The surface to cover on cgi121, a subunit of the EKC/KEOPS complex in Schizosaccharomyces pombe, combines several helices, a short stretch of strand and neighboring loops. It offers a mix of hydrophobic and charged side chains.

Target sequence: MILPLFPETQVHVFVYENVSNCAAIHEQLISQNPIYDYAFLDAATILYKKQVYSAIIRALEDRRDEQMKTKTIHSEVILSLSPKTEISSAFRQFSMTKKSKNIVVVKIDSKLTEEEEFERLDKLVEGNRVEFSDEELQKLIDFKVLKKNYKLDPSTLENPLASILSSIALRGYS

Starting nanobody: QVQLVESGGGLVQAGGSLRLSCAASGRTFSDYTMAWFRRAPGKEREFVAVITWSGDSTFYTDSVKGRFTISRDHAKNTVSLQMNSLRPEDTAVYYCAAESYDFGTPSEYDYWGQGTRVTVSA

In silico complex, binder last:
Amino acid sequence: MILPLFPETQVHVFVYENVSNCAAIHEQLISQNPIYDYAFLDAATILYKKQVYSAIIRALEDRRDEQMKTKTIHSEVILSLSPKTEISSAFRQFSMTKKSKNIVVVKIDSKLTEEEEFERLDKLVEGNRVEFSDEELQKLIDFKVLKKNYKLDPSTLENPLASILSSIALRGYS
Amino acid sequence: QVQLVESGGGLVQAGGSLRLSCAASGRTFSDYTMAWFRRAPGKEREFVAVITWSGDSTFYTDSVKGRFTISRDHAKNTVSLQMNSLRPEDTAVYYCAAESYDFGTPSEYDYWGQGTRVTVSA
Repeated sequence: MILPLFPETQVHVFVYENVSNCAAIHEQLISQNPIYDYAFLDAATILYKKQVYSAIIRALEDRRDEQMKTKTIHSEVILSLSPKTEISSAFRQFSMTKKSKNIVVVKIDSKLTEEEEFERLDKLVEGNRVEFSDEELQKLIDFKVLKKNYKLDPSTLENPLASILSSIALRGYS
Repeated sequence: QVQLVESGGGLVQAGGSLRLSCAASGRTFSDYTMAWFRRAPGKEREFVAVITWSGDSTFYTDSVKGRFTISRDHAKNTVSLQMNSLRPEDTAVYYCAAESYDFGTPSEYDYWGQGTRVTVSA
């Protein structure tokens, strides 16, 4: 997929449910294996497609403007999901862990078609791919986690999209 | 910013044990993932072990699994590498490294110590 503001940047997003090897993937990430150069997110923290796209856009804007706080665009996507600027908090809240069961996987600057990128990723992830859609994401979300991560109150929990997108877009401007 | 200082290296006979220590200083040591790397004579630096900032996750290169144990002490701001059943091929300079966040992507370590020498005699 190509985002209108970044026409030279190909992005792919994949969703996996019932992943059995998150611990093994986590080991490869902490060993700095470049084959795993994706952003691995815990799907329990993701409710909307627009949540992910807003974080991607924010990360790409910060790269363009030389304002990145992390070393890679994929780590910057993880930071960009957070309403706060503190890096280690963002990773604790949104990254896949060895205990995760469902994941969202982001590839930025892909030189491959979605199908080709999926073929590579599918060799790394032991789980069932599902559609990247609000319908599938809503089956995988943990609303207690979402409420905590974005400090949502009861009045916003039925349709929290605007609150979440504002948190992502306005981080660092208050 | 983090400063790292290794200690505990030395000469030991094969089959022996050593405990390496890495003292970290800085504002937020508890926020850092910590690792040990080593460089043998004439070789490139290689990964040995890692512990996340929470202490929940550890990982070891295959050649040291079951012999080496990485641990951290938040009160002392230290990370240790207990090395048991040492072999001559474990002879290397051992480096402590730190990075400021847990993983959702591969990354490079931000901070490195100067290294401590371990020599294992046959």

Numbering is sequential along each chain, with no antibody scheme, and substitutions are always in the binder. All structures and binding effects here are computed predictions, with no laboratory measurement behind them.

Round 1 tries Y101H+E108W in CDR3. The starting nanobody has no reliable placement on the target, so the old residues have no contacts to report. Predicted binding stays equally poor, and the start remains the reference, the design on which new substitutions are made and against which they are compared.

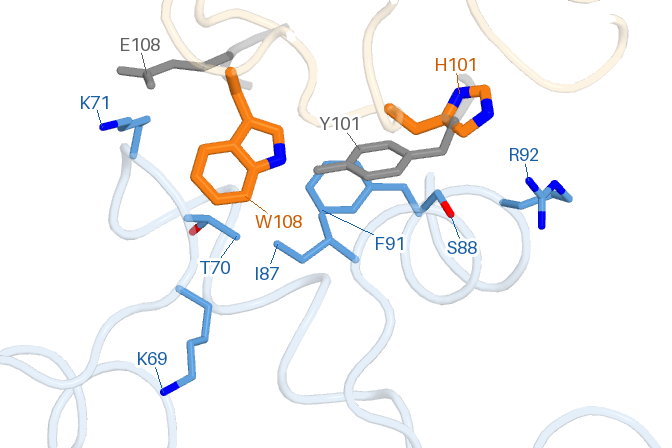
E108W+Y101H near target K71, S88 and F91, with the old binder overlaid on the new pose, old side chains in gray, new ones in orange and target residues in blue. These views use one predicted model apiece and draw its polar contacts as dashes; some don't hold up in repeat predictions, and the text doesn't count them.

Round 2 makes V50A+F59W in CDR2, shrinking one side chain and enlarging another, neither with a known partner. Predicted affinity is no better, the placement is still uncertain, and the pair is dropped.

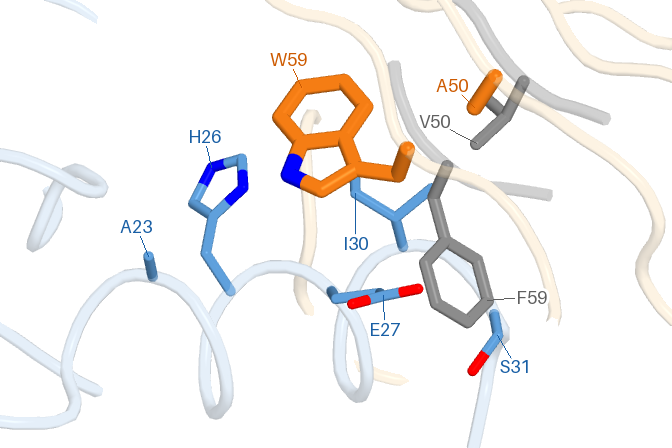
F59W+V50A near target H26, E27 and I30.

Round 3, V50A+G104S, pairs the alanine with replacement of a flexible CDR3 glycine, again without known contacts. The variant is predicted to bind just as poorly. It finds no settled position and is set aside.

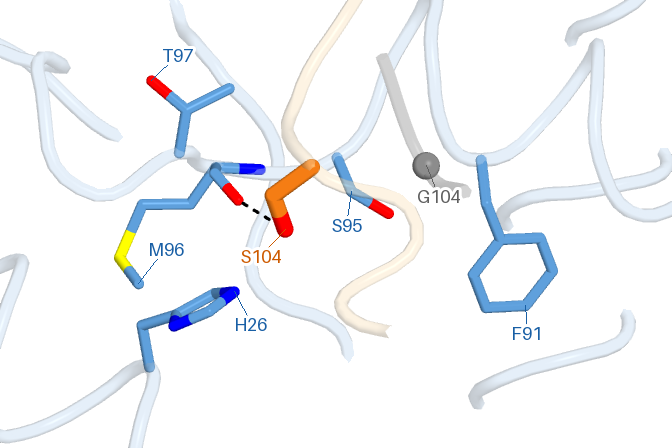
G104S near target H26, F91 and M96, with the old binder overlaid on the new pose.

Round 4 is V50A+T105S, which also takes a methyl group from a CDR3 threonine of unknown role. Predicted binding is unchanged, the pose remains doubtful, and the reference stands.

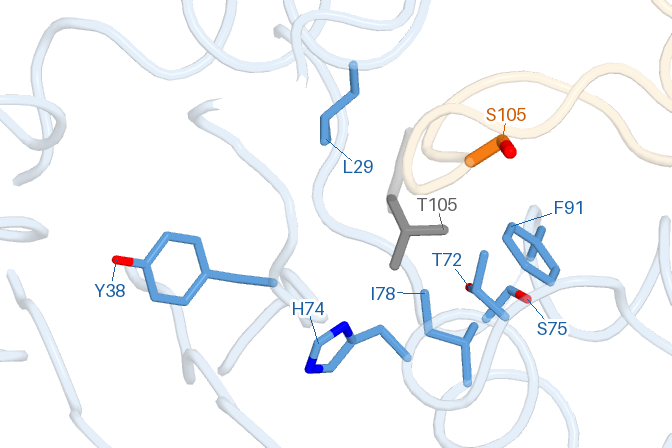
T105S near target H74, S75 and I78.

Round 5, V50A+S107L, puts a hydrophobic side chain in place of a CDR3 serine with no assignable partner. Predicted affinity is as poor as before, with no trustworthy pose. This variant nevertheless becomes the reference, so both substitutions carry forward.

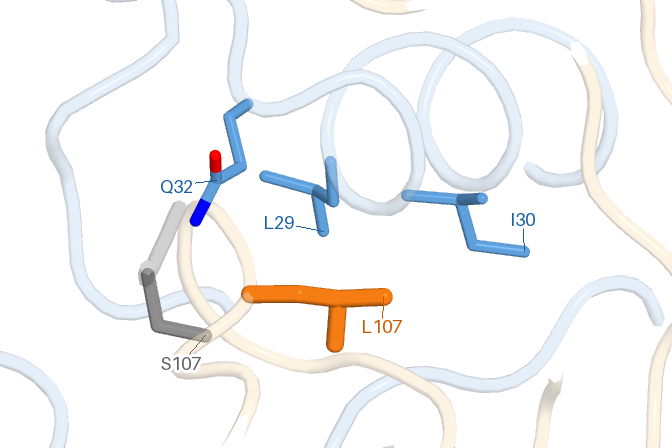
S107L near target L29, I30 and Q32.

Round 6 adds S54E+E99A+F103W, the first in CDR2 and the others in CDR3, all replacing residues whose contacts are undefined. Predicted affinity is much higher, and this is the new reference. The binder now has a defined pose, with W103 lying against target C22, H26, M96, T97 and K98. Neither E54 nor A99 in the binder makes a lasting contact. The large indole plausibly anchors CDR3 between a target helix and loop, but the substitutions arrive together, and the other two could act indirectly.

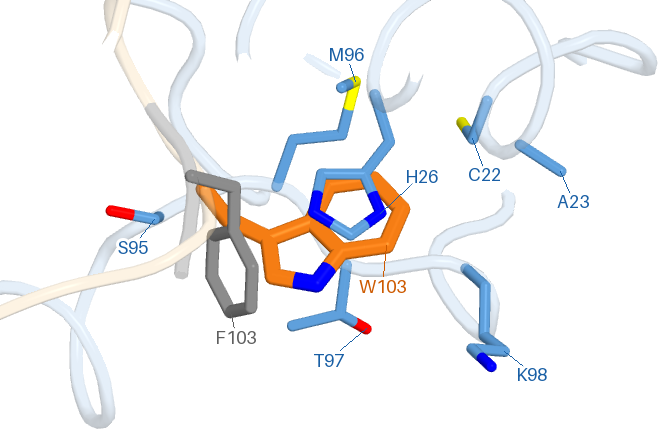
F103W among target C22, H26, M96, T97 and K98.

Round 7 tests T52H+W103L+T105Y. In the reference, T52 in CDR2 grazes target H26, W103 spans the helix and loop, and T105 sits against target A39, H74, S75 and I78. The variant is predicted to bind far worse and is discarded. H52 meets target I30, L103 keeps target H26 and makes a backbone hydrogen bond to target S95, and Y105 rests on target S75 and F91. Binder F37 picks up target Q32, but binder F47, F59 and D102 lose helix contacts. Leucine may fill too little space, or tyrosine may need too much.

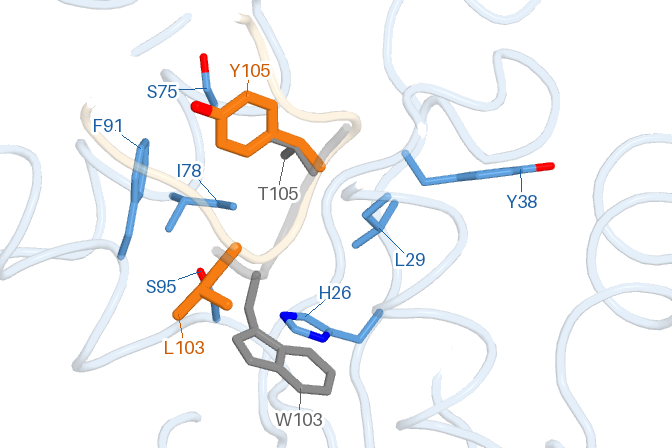
W103L+T105Y with target H26, S75, F91 and S95.

Round 8 is D31Y+S100H+E108K. D31 in CDR1 only brushes target R92, as S100 does target I87 and S88. E108 lies against target K71 and hydrogen bonds to target S75 and the backbone of target K71 and T72. The set is predicted to be very harmful and is not kept. The pose becomes unreliable again. Charge reversal is a likely contributor, since lysine cannot accept hydrogen bonds as a carboxylate does and would sit beside a target lysine, though it is not tested alone.

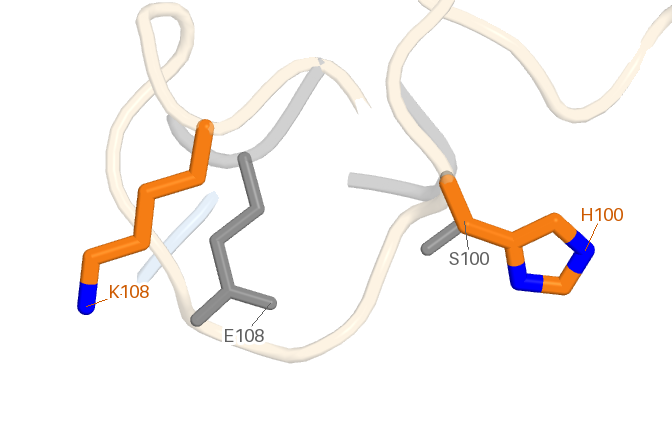
E108K+S100H, with the old binder overlaid on the new pose and no target residue close enough to draw.

Round 9, A99E+W103F+L107S, restores three starting residues. A99 has no steady partner, W103 occupies its broad patch, and L107 touches target L29 and I30 while its backbone bonds to target L29 and Q32. Predicted affinity is far lower, so the reference stays. E99 makes no lasting contact, and S107 keeps the backbone bonds but stops packing against target L29. F103 merely skims target H26, F91, S95 and M96, which suggests that the smaller ring accounts for part of the loss.

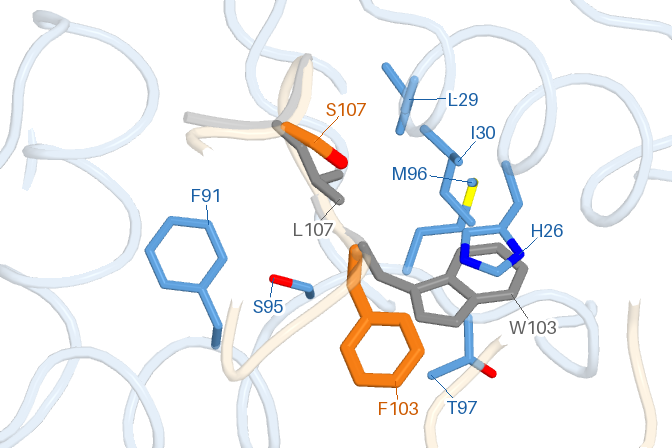
W103F+L107S with target H26, L29, I30 and M96.

Round 10 makes R27F+S57D+L107T. R27 in CDR1 has no stable target contact, S57 in CDR2 hydrogen bonds to target K98, and L107 rests on target L29 and I30. This design is predicted to bind far better and becomes the reference. F27 still has no partner, while D57 forms a salt bridge with target K98. T107 retains the backbone bonds and the contact with target I30, and adds a hydrogen bond to the backbone of target L29. Binder T33 and A50 also close onto target I30, and binder F37 onto target Q32. The charge pair and the well-placed hydroxyl are both plausible causes, but their shares cannot be separated.

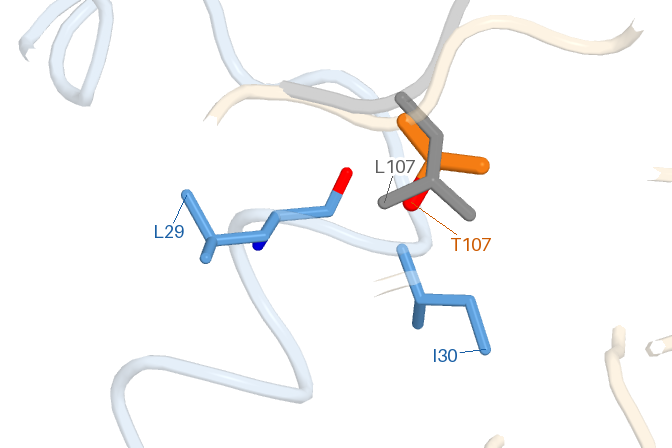
L107T beside target L29 and I30.

Round 11 tests P106Y alone, replacing a CDR3 proline nestled against target L29, Y36 and D37. Predicted affinity is much lower, and the proline stays. The tyrosine lies on target Q32, N33 and P34 instead, and binder W103 loses target C22, M96 and K98. Binder D31 gains a salt bridge to target R92 but also nears the like-charged target E86. The compact, rigid proline probably both fits its site and shapes the loop that presents W103.

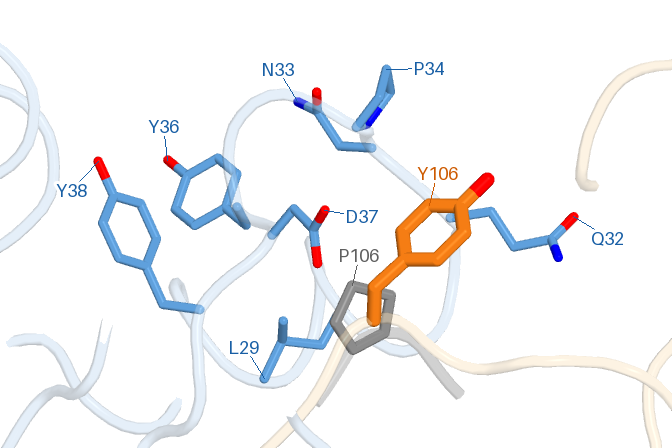
P106Y with target L29, Q32, N33, P34 and Y36.

Round 12 is D31E+Y101W. D31 has no steady contact in this reference, and Y101 leans on target F91. The pair is predicted to be harmless but no real help, and is not carried forward. E31 stays unengaged, and W101 touches target F91 and R92. That extra reach may be offset as binder F37 leaves target Q32 and binder T105 leaves target A39.

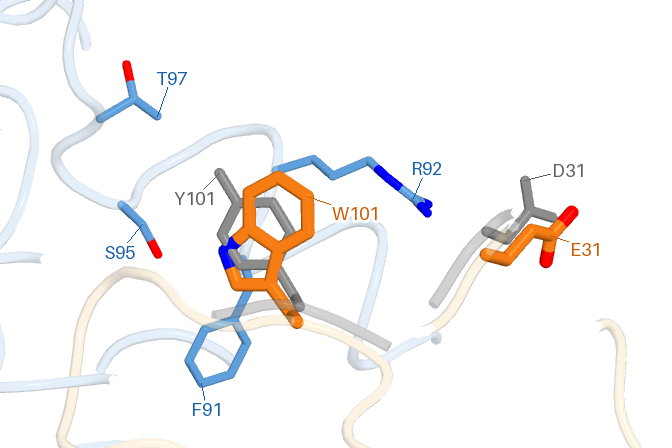
Y101W+D31E near target F91 and R92.

Round 13, W103M, changes only the tryptophan covering target C22, H26 and M96 through K98. Predicted affinity is about the same, and the reference keeps tryptophan. Methionine holds target H26, M96 and T97. Binder T33, F37 and A50 lose their packing and binder D62 nears the like-charged target E27, while binder D31 and S100 gain backbone hydrogen bonds to target R92. An aromatic ring thus seems optional, perhaps because a long, flexible side chain can still reach both helix and loop.

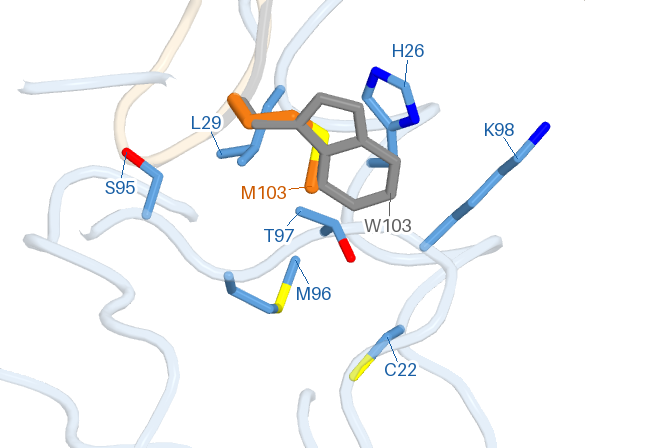
W103M with target C22, H26, M96 and T97.

Round 14 tries A99H+W103F, replacing an alanine with no steady contact and the same tryptophan. The variant is predicted to bind much worse and is dropped. H99 finds no partner. F103 touches target H26 and makes a backbone hydrogen bond to target S95, while binder D102 and Y109 lose backbone bonds to target H26 and K71, respectively. Like leucine, phenylalanine lacks the packing on target M96 and T97 that tryptophan and methionine share. That may explain the loss, although histidine could also disturb CDR3.

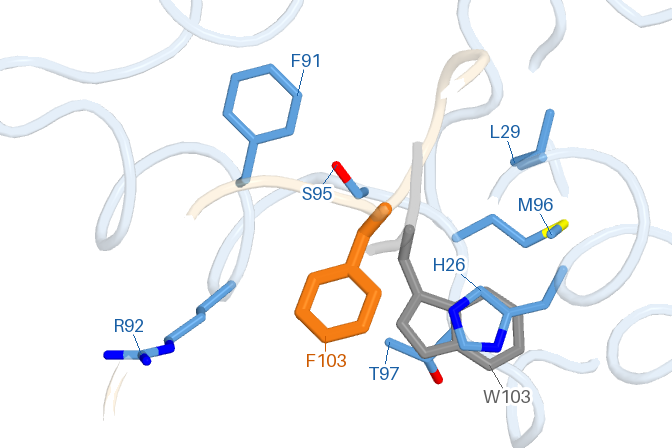
W103F with target H26, S95, M96 and T97.

The best design overall is the reference from round 10, which carries R27F+V50A+S54E+S57D+E99A+F103W+S107T. It is predicted to bind far better than the start, with a confidently modelled interface.

Final sequence: QVQLVESGGGLVQAGGSLRLSCAASGFTFSDYTMAWFRRAPGKEREFVAAITWEGDDTFYTDSVKGRFTISRDHAKNTVSLQMNSLRPEDTAVYYCAAASYDWGTPTEYDYWGQGTRVTVSA

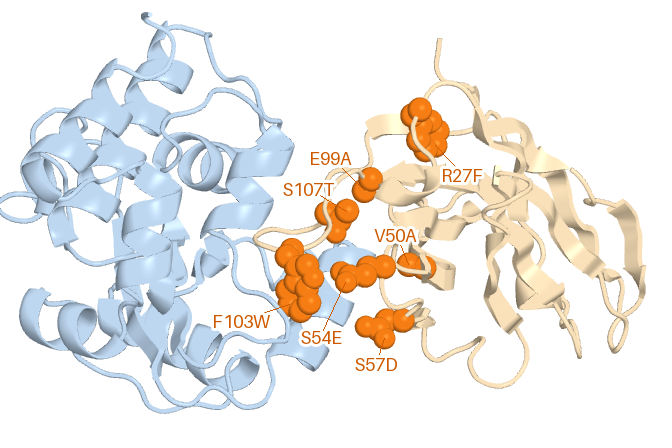
The final complex, with the target in pale blue, the binder in pale orange and side chains that differ from the start as orange spheres.

Against this target, the predictions favor an interface carried by CDR3. Binder position 103 suits tryptophan or methionine reaching from target H26 to target M96 and T97, and position 101 accepts tyrosine or tryptophan against target F91. The following stretch is compact: binder G104 pairs with the backbone of target F40, T105 fits beside target H74 and S75, P106 sits on target L29 and Y36, and T107 offers a hydroxyl to the backbone of target L29. Around this loop, binder T33, F47, A50 and F59 enclose target I30. Complementary charges complete the site, with binder D57 at target K98, binder K65 at target E27 and binder E108 by target K71.

The clearest thing to avoid is tyrosine in place of binder P106. The predictions also disfavor designs with leucine or phenylalanine at 103, tyrosine at 105 or lysine at 108, though each of those appears only alongside other substitutions.